An exposed phenylalanine, in a loop near the amino terminus of chloroplastic translation initiation factor IF-1, offers a broad aromatic face to any protein that approaches it. IF-1 is the target here, and its partner is a designed minibinder of 89 residues. All structures and binding effects described are computed predictions, not measurements.

Target sequence: MNKQGLFQMEGLVIESLPNAMFRVRLQNGFVILAHISGKIRRNYIRIIVGDRVLCELTPYDLTKGRIVYRQRSTPRP

Starting binder sequence: SIYNLEITVYQEVIEIGGKRFIRIDRVDLKDENGNVETVDSDLPFNAEDKELGRKIMKGIEMLKGFSLSQAKEILRRRFEYLEEKLRQQ

Computed backbone of the complex, before any changes:
């Protein structure tokens, strides 16, 4: 839990959607709709299916989140 | 890391003025080391509002991926929010 009352959970990107949105399967097995954070956007970090990401969630709607960090799960061509 | 909380919801159906409500009395959260946290509730919600009931239960199940302390705080905030929102109806 961070100072703003936001919670983080790792997940796997399973689908790319329009407008920089993604479906992410979280570690708890649930699929959420996530958008990229401003930090991801400003740093030109490309998110693709298969990436492992850290999602930021609010307690008021755990089915939606924000991708705040990307880590490599596999090499990309 | 991944957390696999055991979650037990204690609830009852109550009747107020001929209408059926579900009242969640408490939720127990247990981690794999046997530590238990309890979140008390006094939120009765309309038993016929199936969409709200499903939303509440799904939110509880999603807690399994959080640590015990995180899940307790998430649930406290959700119940406080719902109590305030429904009181204003």
């Amino acid at each position: 839990m961070n100072k703003q009352g936001l919670f983080q959970m790792e997940g796997l990107v399973i689908e790319s959607l329009p407008n920089a949105m993604f479906r992410v399967r979280l570690q708890n097995g649930f699929v959420i709709l996530a958008h990229i954070s401003g930090k991801i956007r400003r740093n030109y970090i490309r998110i693709i299916v298969g990436d492992r990401v850290l999602c930021e969630l609010t307690p008021y709607d755990l089915t939606k989140g924000r991708i705040v960090y990307r880590q490599r799960s596999t090499p990309r061509p | 890391s991944i957390y696999n909380l055991e979650i037990t919801v204690y609830q009852e159906v109550i009747e107020i003025g001929g209408k059926r409500f579900i009242r969640i009395d408490r939720v127990d959260l247990k981690d794999e080391n046997g530590n238990v946290e309890t979140v008390d509730s006094d939120l009765p919600f309309n038993a016929e509002d199936k969409e709200l009931g499903r939303k509440i239960m799904k939110g509880i199940e999603m807690l399994k991926g959080f640590s015990l302390s995180q899940a307790k705080e998430i649930l406290r905030r959700r119940f406080e929010y719902l109590e305030e929102k429904l009181r204003q109806q």

That phenylalanine is the target's Phe7. At the outset it is covered by the binder's Phe66, in a loop, and by Gln70, Glu73 and Ile74 of the second helix, which continues past the target's Pro59 and Tyr60. The binder's first helix lies against the target's Phe30 and Leu62. Each step edits the best design so far and is compared with it.

The first step puts aspartate in place of Glu61, methionine in place of Leu63 and lysine in place of Arg78, and is predicted to render the binder less sticky toward the target. Glu61 originally rests on the target's Phe30, Leu63 grazes its Leu62, and Arg78 hydrogen-bonds to its Pro59 backbone. Shorter side chains at 61 and 78 may fall short of these partners, but the variant has no reliable placement to inspect. The starting design stays.

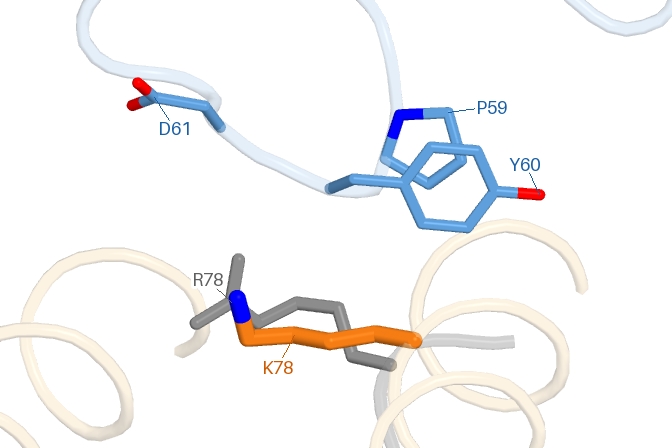
Lysine (orange) in place of the binder's Arg78 (gray), with the target's Pro59, Tyr60 and Asp61 in blue. Each close-up shows one of several predicted models, with close polar atoms joined by dashes; some don't hold up in repeat predictions, and the text doesn't count them.

With histidine in place of Arg77, in the second helix, the modelled binder appears to hold the target less tightly. Arginine lies along the target's Pro59 and hydrogen-bonds to its Gly5 backbone. The variant's position is uncertain, but histidine plausibly lacks the reach for that bond. The edit is dropped.

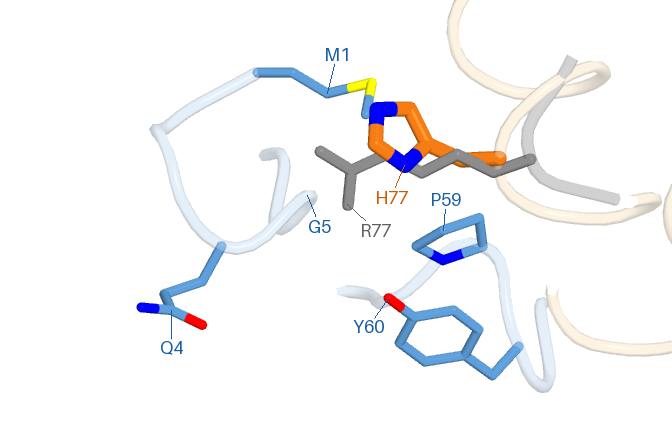
Histidine in place of Arg77, near the target's Gly5, Pro59 and Tyr60.

Introducing glutamine in place of Met62, valine in place of Ile74 and glutamate in place of Tyr81 should make binding weaker, by prediction. The original residues cover the target's Phe30 and Leu62, its Phe7 and Pro59, and its Tyr60, respectively. Each replacement is smaller or more polar, so lost hydrophobic contact is a reasonable inference, though no dependable complex emerges. None is kept.

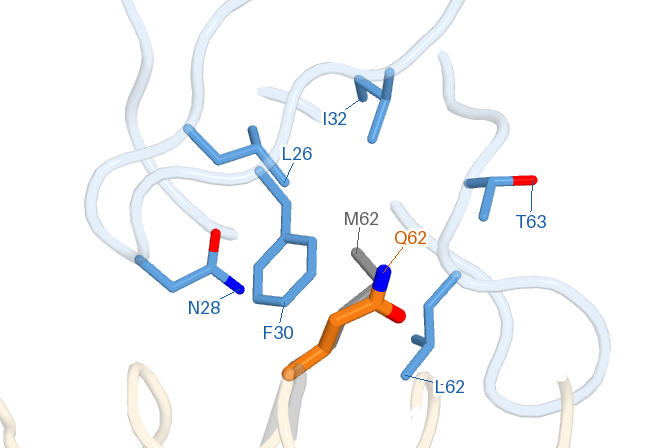
Glutamine in place of Met62, laid onto the earlier pose, near the target's Asn28, Phe30 and Leu62.

Lysine in place of Ile74, with methionine in place of Arg77, likely makes a looser binder in the computed comparison. The variant cannot be placed with confidence. Lysine would bring charge to the target's nonpolar Phe7 and Pro59, while methionine cannot supply arginine's hydrogen bond to the target's Gly5. Either could matter, and both are discarded.

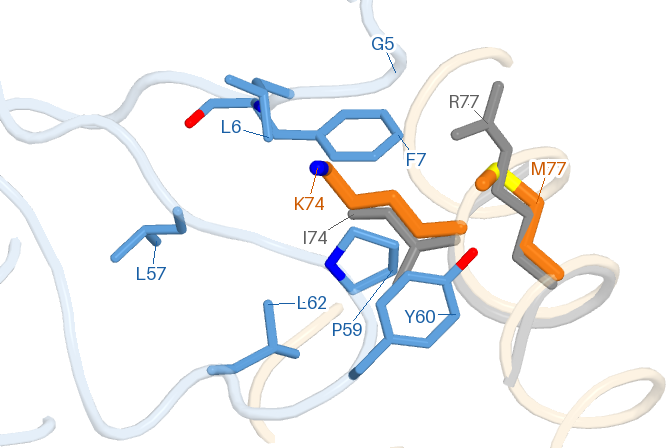
Lysine in place of Ile74 and methionine in place of Arg77, laid onto the earlier pose, near the target's Gly5, Phe7 and Pro59.

Here histidine in place of Phe66, phenylalanine in place of Gln70 and arginine in place of Tyr81 are examined. Predicted binding is diminished, and the docking is uncertain. More polar residues may poorly replace the rings covering the target's Phe7, Met9 and Tyr60, and a new ring at 70 does not rescue the combination. The starting design remains.

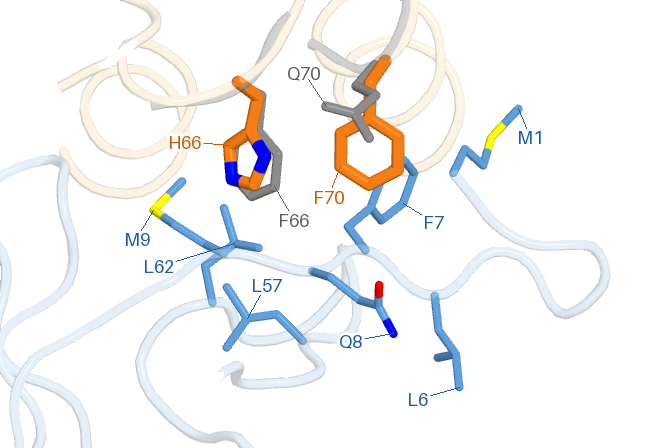
Histidine in place of Phe66 and phenylalanine in place of Gln70, laid onto the earlier pose, near the target's Phe7 and Met9.

Asparagine in place of Gly59, lysine in place of Glu61 and glutamate in place of Gln70 render the modelled binder stickier. Where glycine hardly meets the target's Leu62, Asn59 hydrogen-bonds to its backbone. Glu70 stays on the target's Phe7 and adds a bond to its Met1 backbone, while Lys61 only brushes its Phe30. The binder's Lys55 also gains a salt bridge to the target's Asp61. The new polar links may explain the gain, and all three edits carry forward.

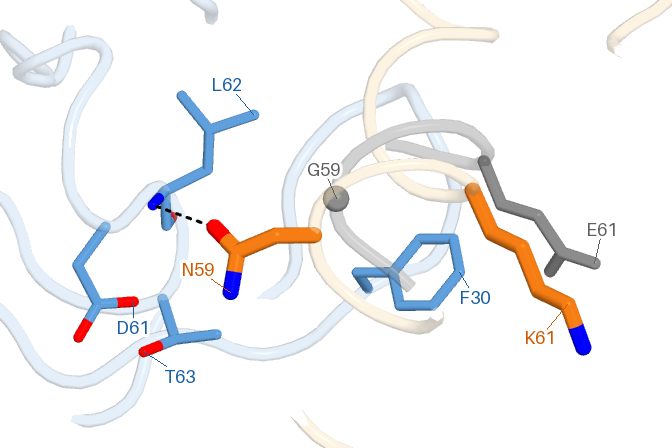
Asparagine in place of Gly59 and lysine in place of Glu61, near the target's Phe30, Asp61 and Leu62.

With serine in place of Asn59, leucine in place of Met62 and proline in place of Tyr81, the binder is predicted to bind far less tightly. No clear arrangement results. Serine may miss the target's Leu62 backbone, branched leucine may fit its Phe30 poorly, and proline both removes the ring beside its Tyr60 and tends to disrupt helices. The edits are abandoned.

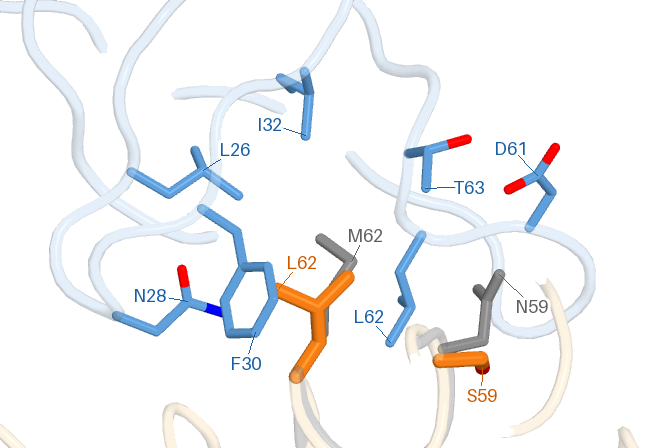
Serine in place of Asn59 and leucine in place of Met62, laid onto the earlier pose, near the target's Phe30, Leu62 and Thr63.

Threonine in place of Asn59, alone, is expected to make binding much weaker. The complex becomes uncertain, but this time one edit is responsible. Threonine is shorter and β-branched, so it probably cannot reproduce the amide's bond to the target's Leu62 backbone, and it may sit poorly in the first helix. Asn59 stays.

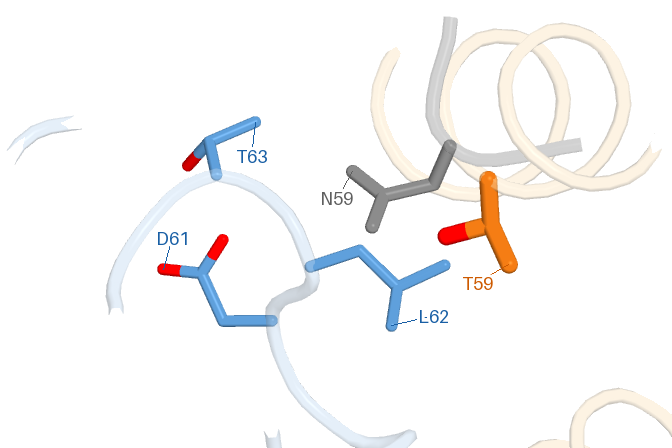
Threonine in place of Asn59, near the target's Asp61, Leu62 and Thr63.

Methionine in place of Lys61, tyrosine in place of Phe66 and tryptophan in place of Arg78 yield a far looser binder in prediction. Met61 still only skims the target's Phe30, and Trp78 exchanges a backbone bond for packing on the target's Pro59 and Tyr60. Tyr66 and Glu70 both lose the target's Phe7. Although new backbone bonds form elsewhere, the Lys55 salt bridge and the bond from Met62 to the target's Asn28 disappear. Uncovering Phe7 may be the main cost. The set is rejected.

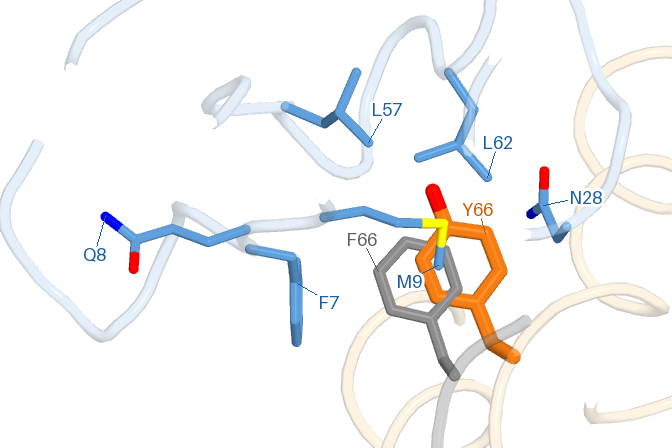
Tyrosine in place of Phe66, near the target's Phe7, Met9 and Leu62.

The next step examines threonine in place of Asn59, phenylalanine in place of Leu63 and lysine in place of Arg77. Computed binding is greatly diminished, with no trustworthy placement. Lysine may not sustain arginine's bonds to the target's Gly5 and Tyr60, but Thr59 already causes a large loss alone, so its companions cannot be judged. Nothing carries forward.

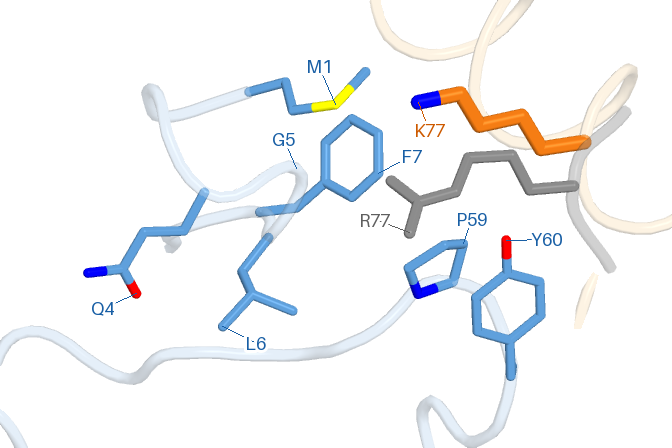
Lysine in place of Arg77, near the target's Gly5, Pro59 and Tyr60.

Phenylalanine in place of Arg78 is predicted to render the binder stickier. Arginine's bond to the target's Pro59 backbone gives way to packing against its Pro59 and Tyr60, whose rings suit an aromatic partner. The binder's Asn59 now bonds to that backbone, while the Lys55 salt bridge is lost. Tryptophan packs similarly, which suggests that the earlier loss comes from its greater bulk or its accompanying edits. Phe78 is kept.

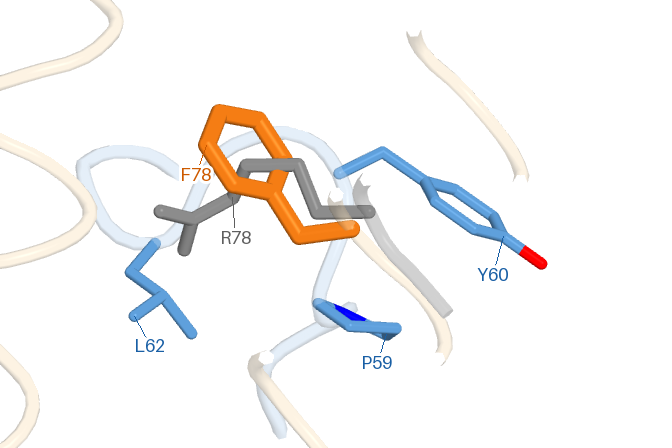
Phenylalanine in place of Arg78, near the target's Pro59, Tyr60 and Leu62.

With serine in place of Ala71 and phenylalanine in place of Ile74, the modelled binder appears to bind more tightly. Ser71 just reaches the target's Phe7, where alanine makes no steady contact. Phe74 retains the target's Phe7 and Leu62 but leaves its Pro59. The binder's Leu63 joins the packing on Phe7 as Glu73 withdraws, and Asn59 trades its bond to the target's Pro59 for contact with its Asp61. A better-filled aromatic cluster is plausible, though neither edit is isolated. Both are retained.

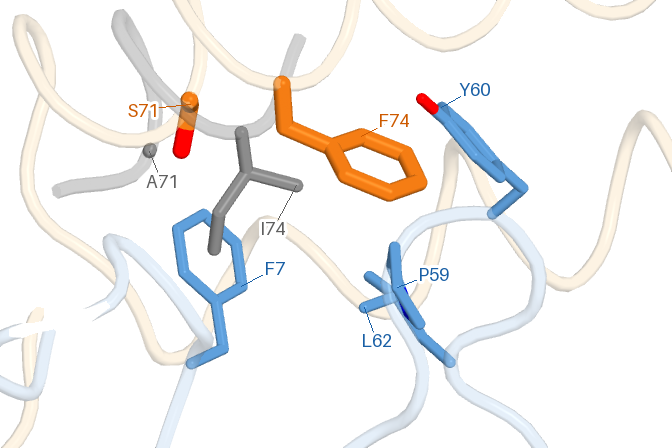
Serine in place of Ala71 and phenylalanine in place of Ile74, near the target's Phe7, Pro59 and Leu62.

Adding leucine in place of Ser1, serine in place of Asp42 and isoleucine in place of Lys58 is expected to make binding much weaker. Only Lys58 has steady contacts beforehand, with the target's Phe30 and Thr63; the other two lie in loops. The variant docks ambiguously, and the contacts do not establish why. It is set aside.

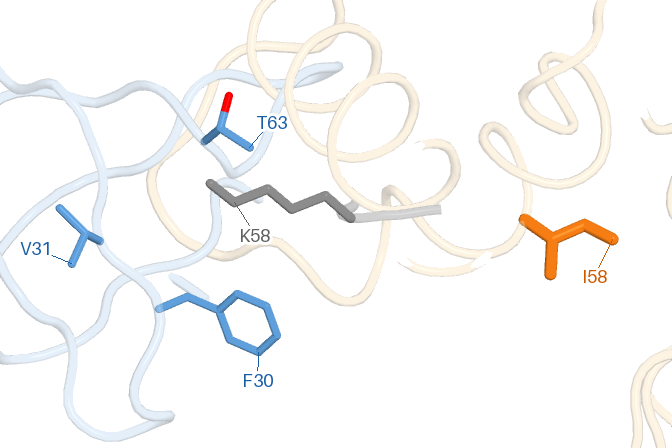
Isoleucine in place of Lys58, laid onto the earlier pose, near the target's Phe30, Val31 and Thr63.

Isoleucine in place of Lys55, serine in place of Glu70 and methionine in place of Phe74 likely make a far looser binder, as computed. Lys55 is by now only marginally in touch with the target's Asp61. However, serine may be too short for the target's Met1, and methionine removes a ring beside its Phe7. Without a settled complex these remain inferences, and the edits are dropped.

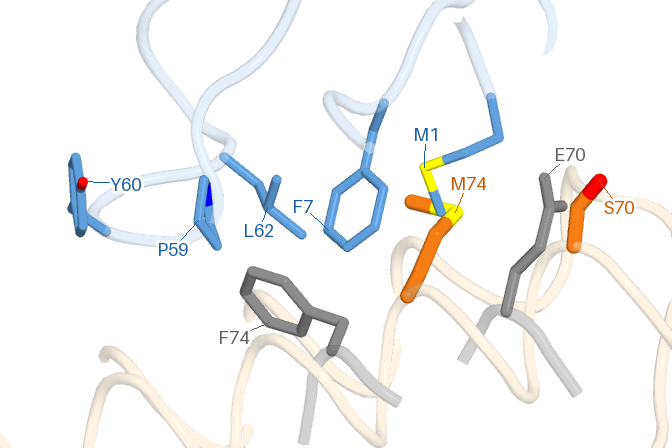
Serine in place of Glu70 and methionine in place of Phe74, near the target's Met1, Phe7 and Leu62.

Here proline in place of Asp40, arginine in place of Gly53 and isoleucine in place of Lys58 are examined. Predicted binding is enhanced. Positions 40, in a strand, and 53, in the first helix, make no steady target contact before or after, and Ile58 keeps the target's Thr63 but loses its Phe30. Contacts do not explain the gain; an effect on the binder's own fold is possible. Ile58 is evidently acceptable in this company, and all three edits carry forward.

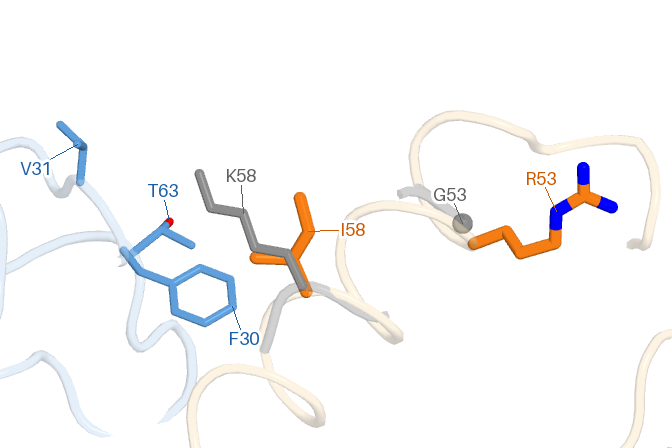
Arginine in place of Gly53 and isoleucine in place of Lys58, with the target's Phe30, Val31 and Thr63.

Serine in place of Gly65, at the end of the first helix, leaves the modelled binder about as sticky as before. Glycine grazes the target's Met9 and Asn28, whereas serine hydrogen-bonds to that Asn28, and Asn59 gains a bond to the target's Asp61. Meanwhile Met62 loses its bond to the target's Asn28, and Lys61 and Phe66 slip off its Phe30 and Leu57, respectively. Gains and losses seem to cancel, and Gly65 stays.

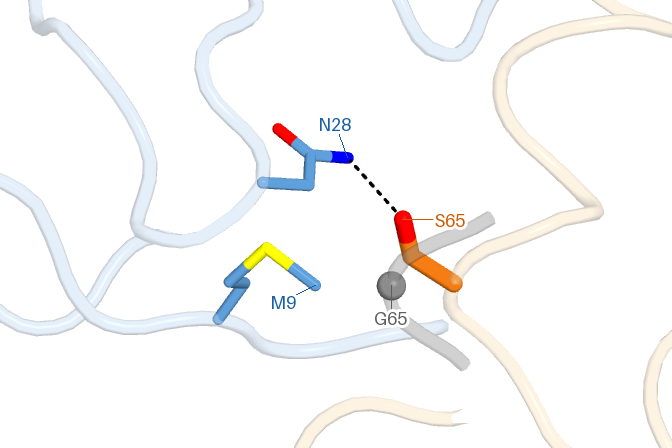
Serine in place of Gly65, near the target's Met9 and Asn28.

With arginine in place of Glu70 and tyrosine in place of both Arg77 and Phe78, the binder is predicted to bind far less tightly. Arg70 keeps the target's Phe7 but loses its Met1, Tyr77 makes no steady contact, and Tyr78 still meets the target's Tyr60. Leu63 also leaves the target's Phe7. The Lys55 salt bridge returns, but apparently cannot offset the lost bonds to the target's Met1 and Gly5. The edits are not kept.

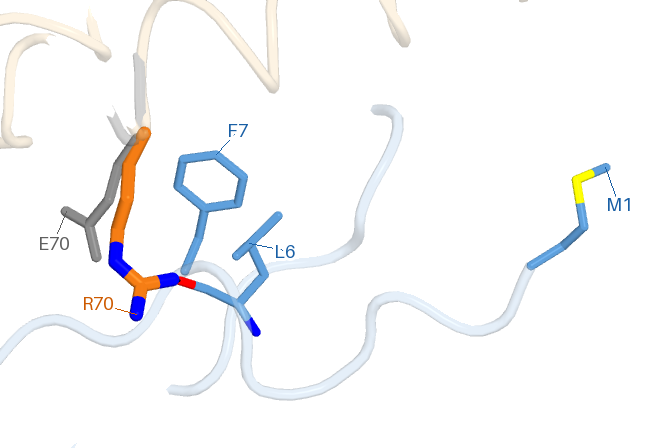
Arginine in place of Glu70, near the target's Met1, Leu6 and Phe7.

The best design overall carries Pro40, Arg53, Ile58, Asn59, Lys61, Glu70, Ser71, Phe74 and Phe78. Its interface is modelled with confidence, and it is predicted to bind far better than the starting design.

Final binder sequence: SIYNLEITVYQEVIEIGGKRFIRIDRVDLKDENGNVETVPSDLPFNAEDKELRRKIMINIKMLKGFSLSESKEFLRRFFEYLEEKLRQQ

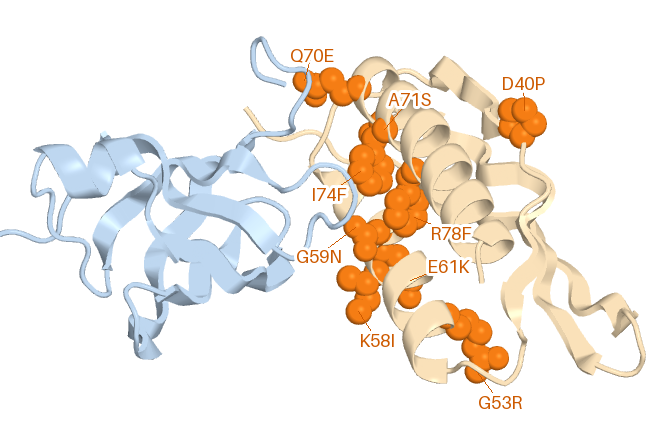
The final complex, with the target pale blue, the binder pale orange and side chains that differ from the start as orange spheres.

The predictions favor a binder that surrounds the target's Phe7 with nonpolar side chains, here Leu63, Phe66 and Phe74. They favor aromatic rings at binder positions 78 and 81 against the target's Tyr60, and methionine at 62 across its Phe30, Leu62 and Thr63. Around this core, they favor polar side chains that reach exposed target backbone: Asn59 to Leu62, Glu70 to Met1 and Arg77 to Gly5.

Single edits argue against threonine at binder position 59 and histidine at 77. Combined edits suggest, less firmly, avoiding smaller or more polar residues at 62, 66, 74 and 81. An added polar link is not enough in itself: the Lys55 salt bridge proves dispensable in these models, and a hydrogen bond from position 65 brings no predicted gain when neighboring contacts are lost.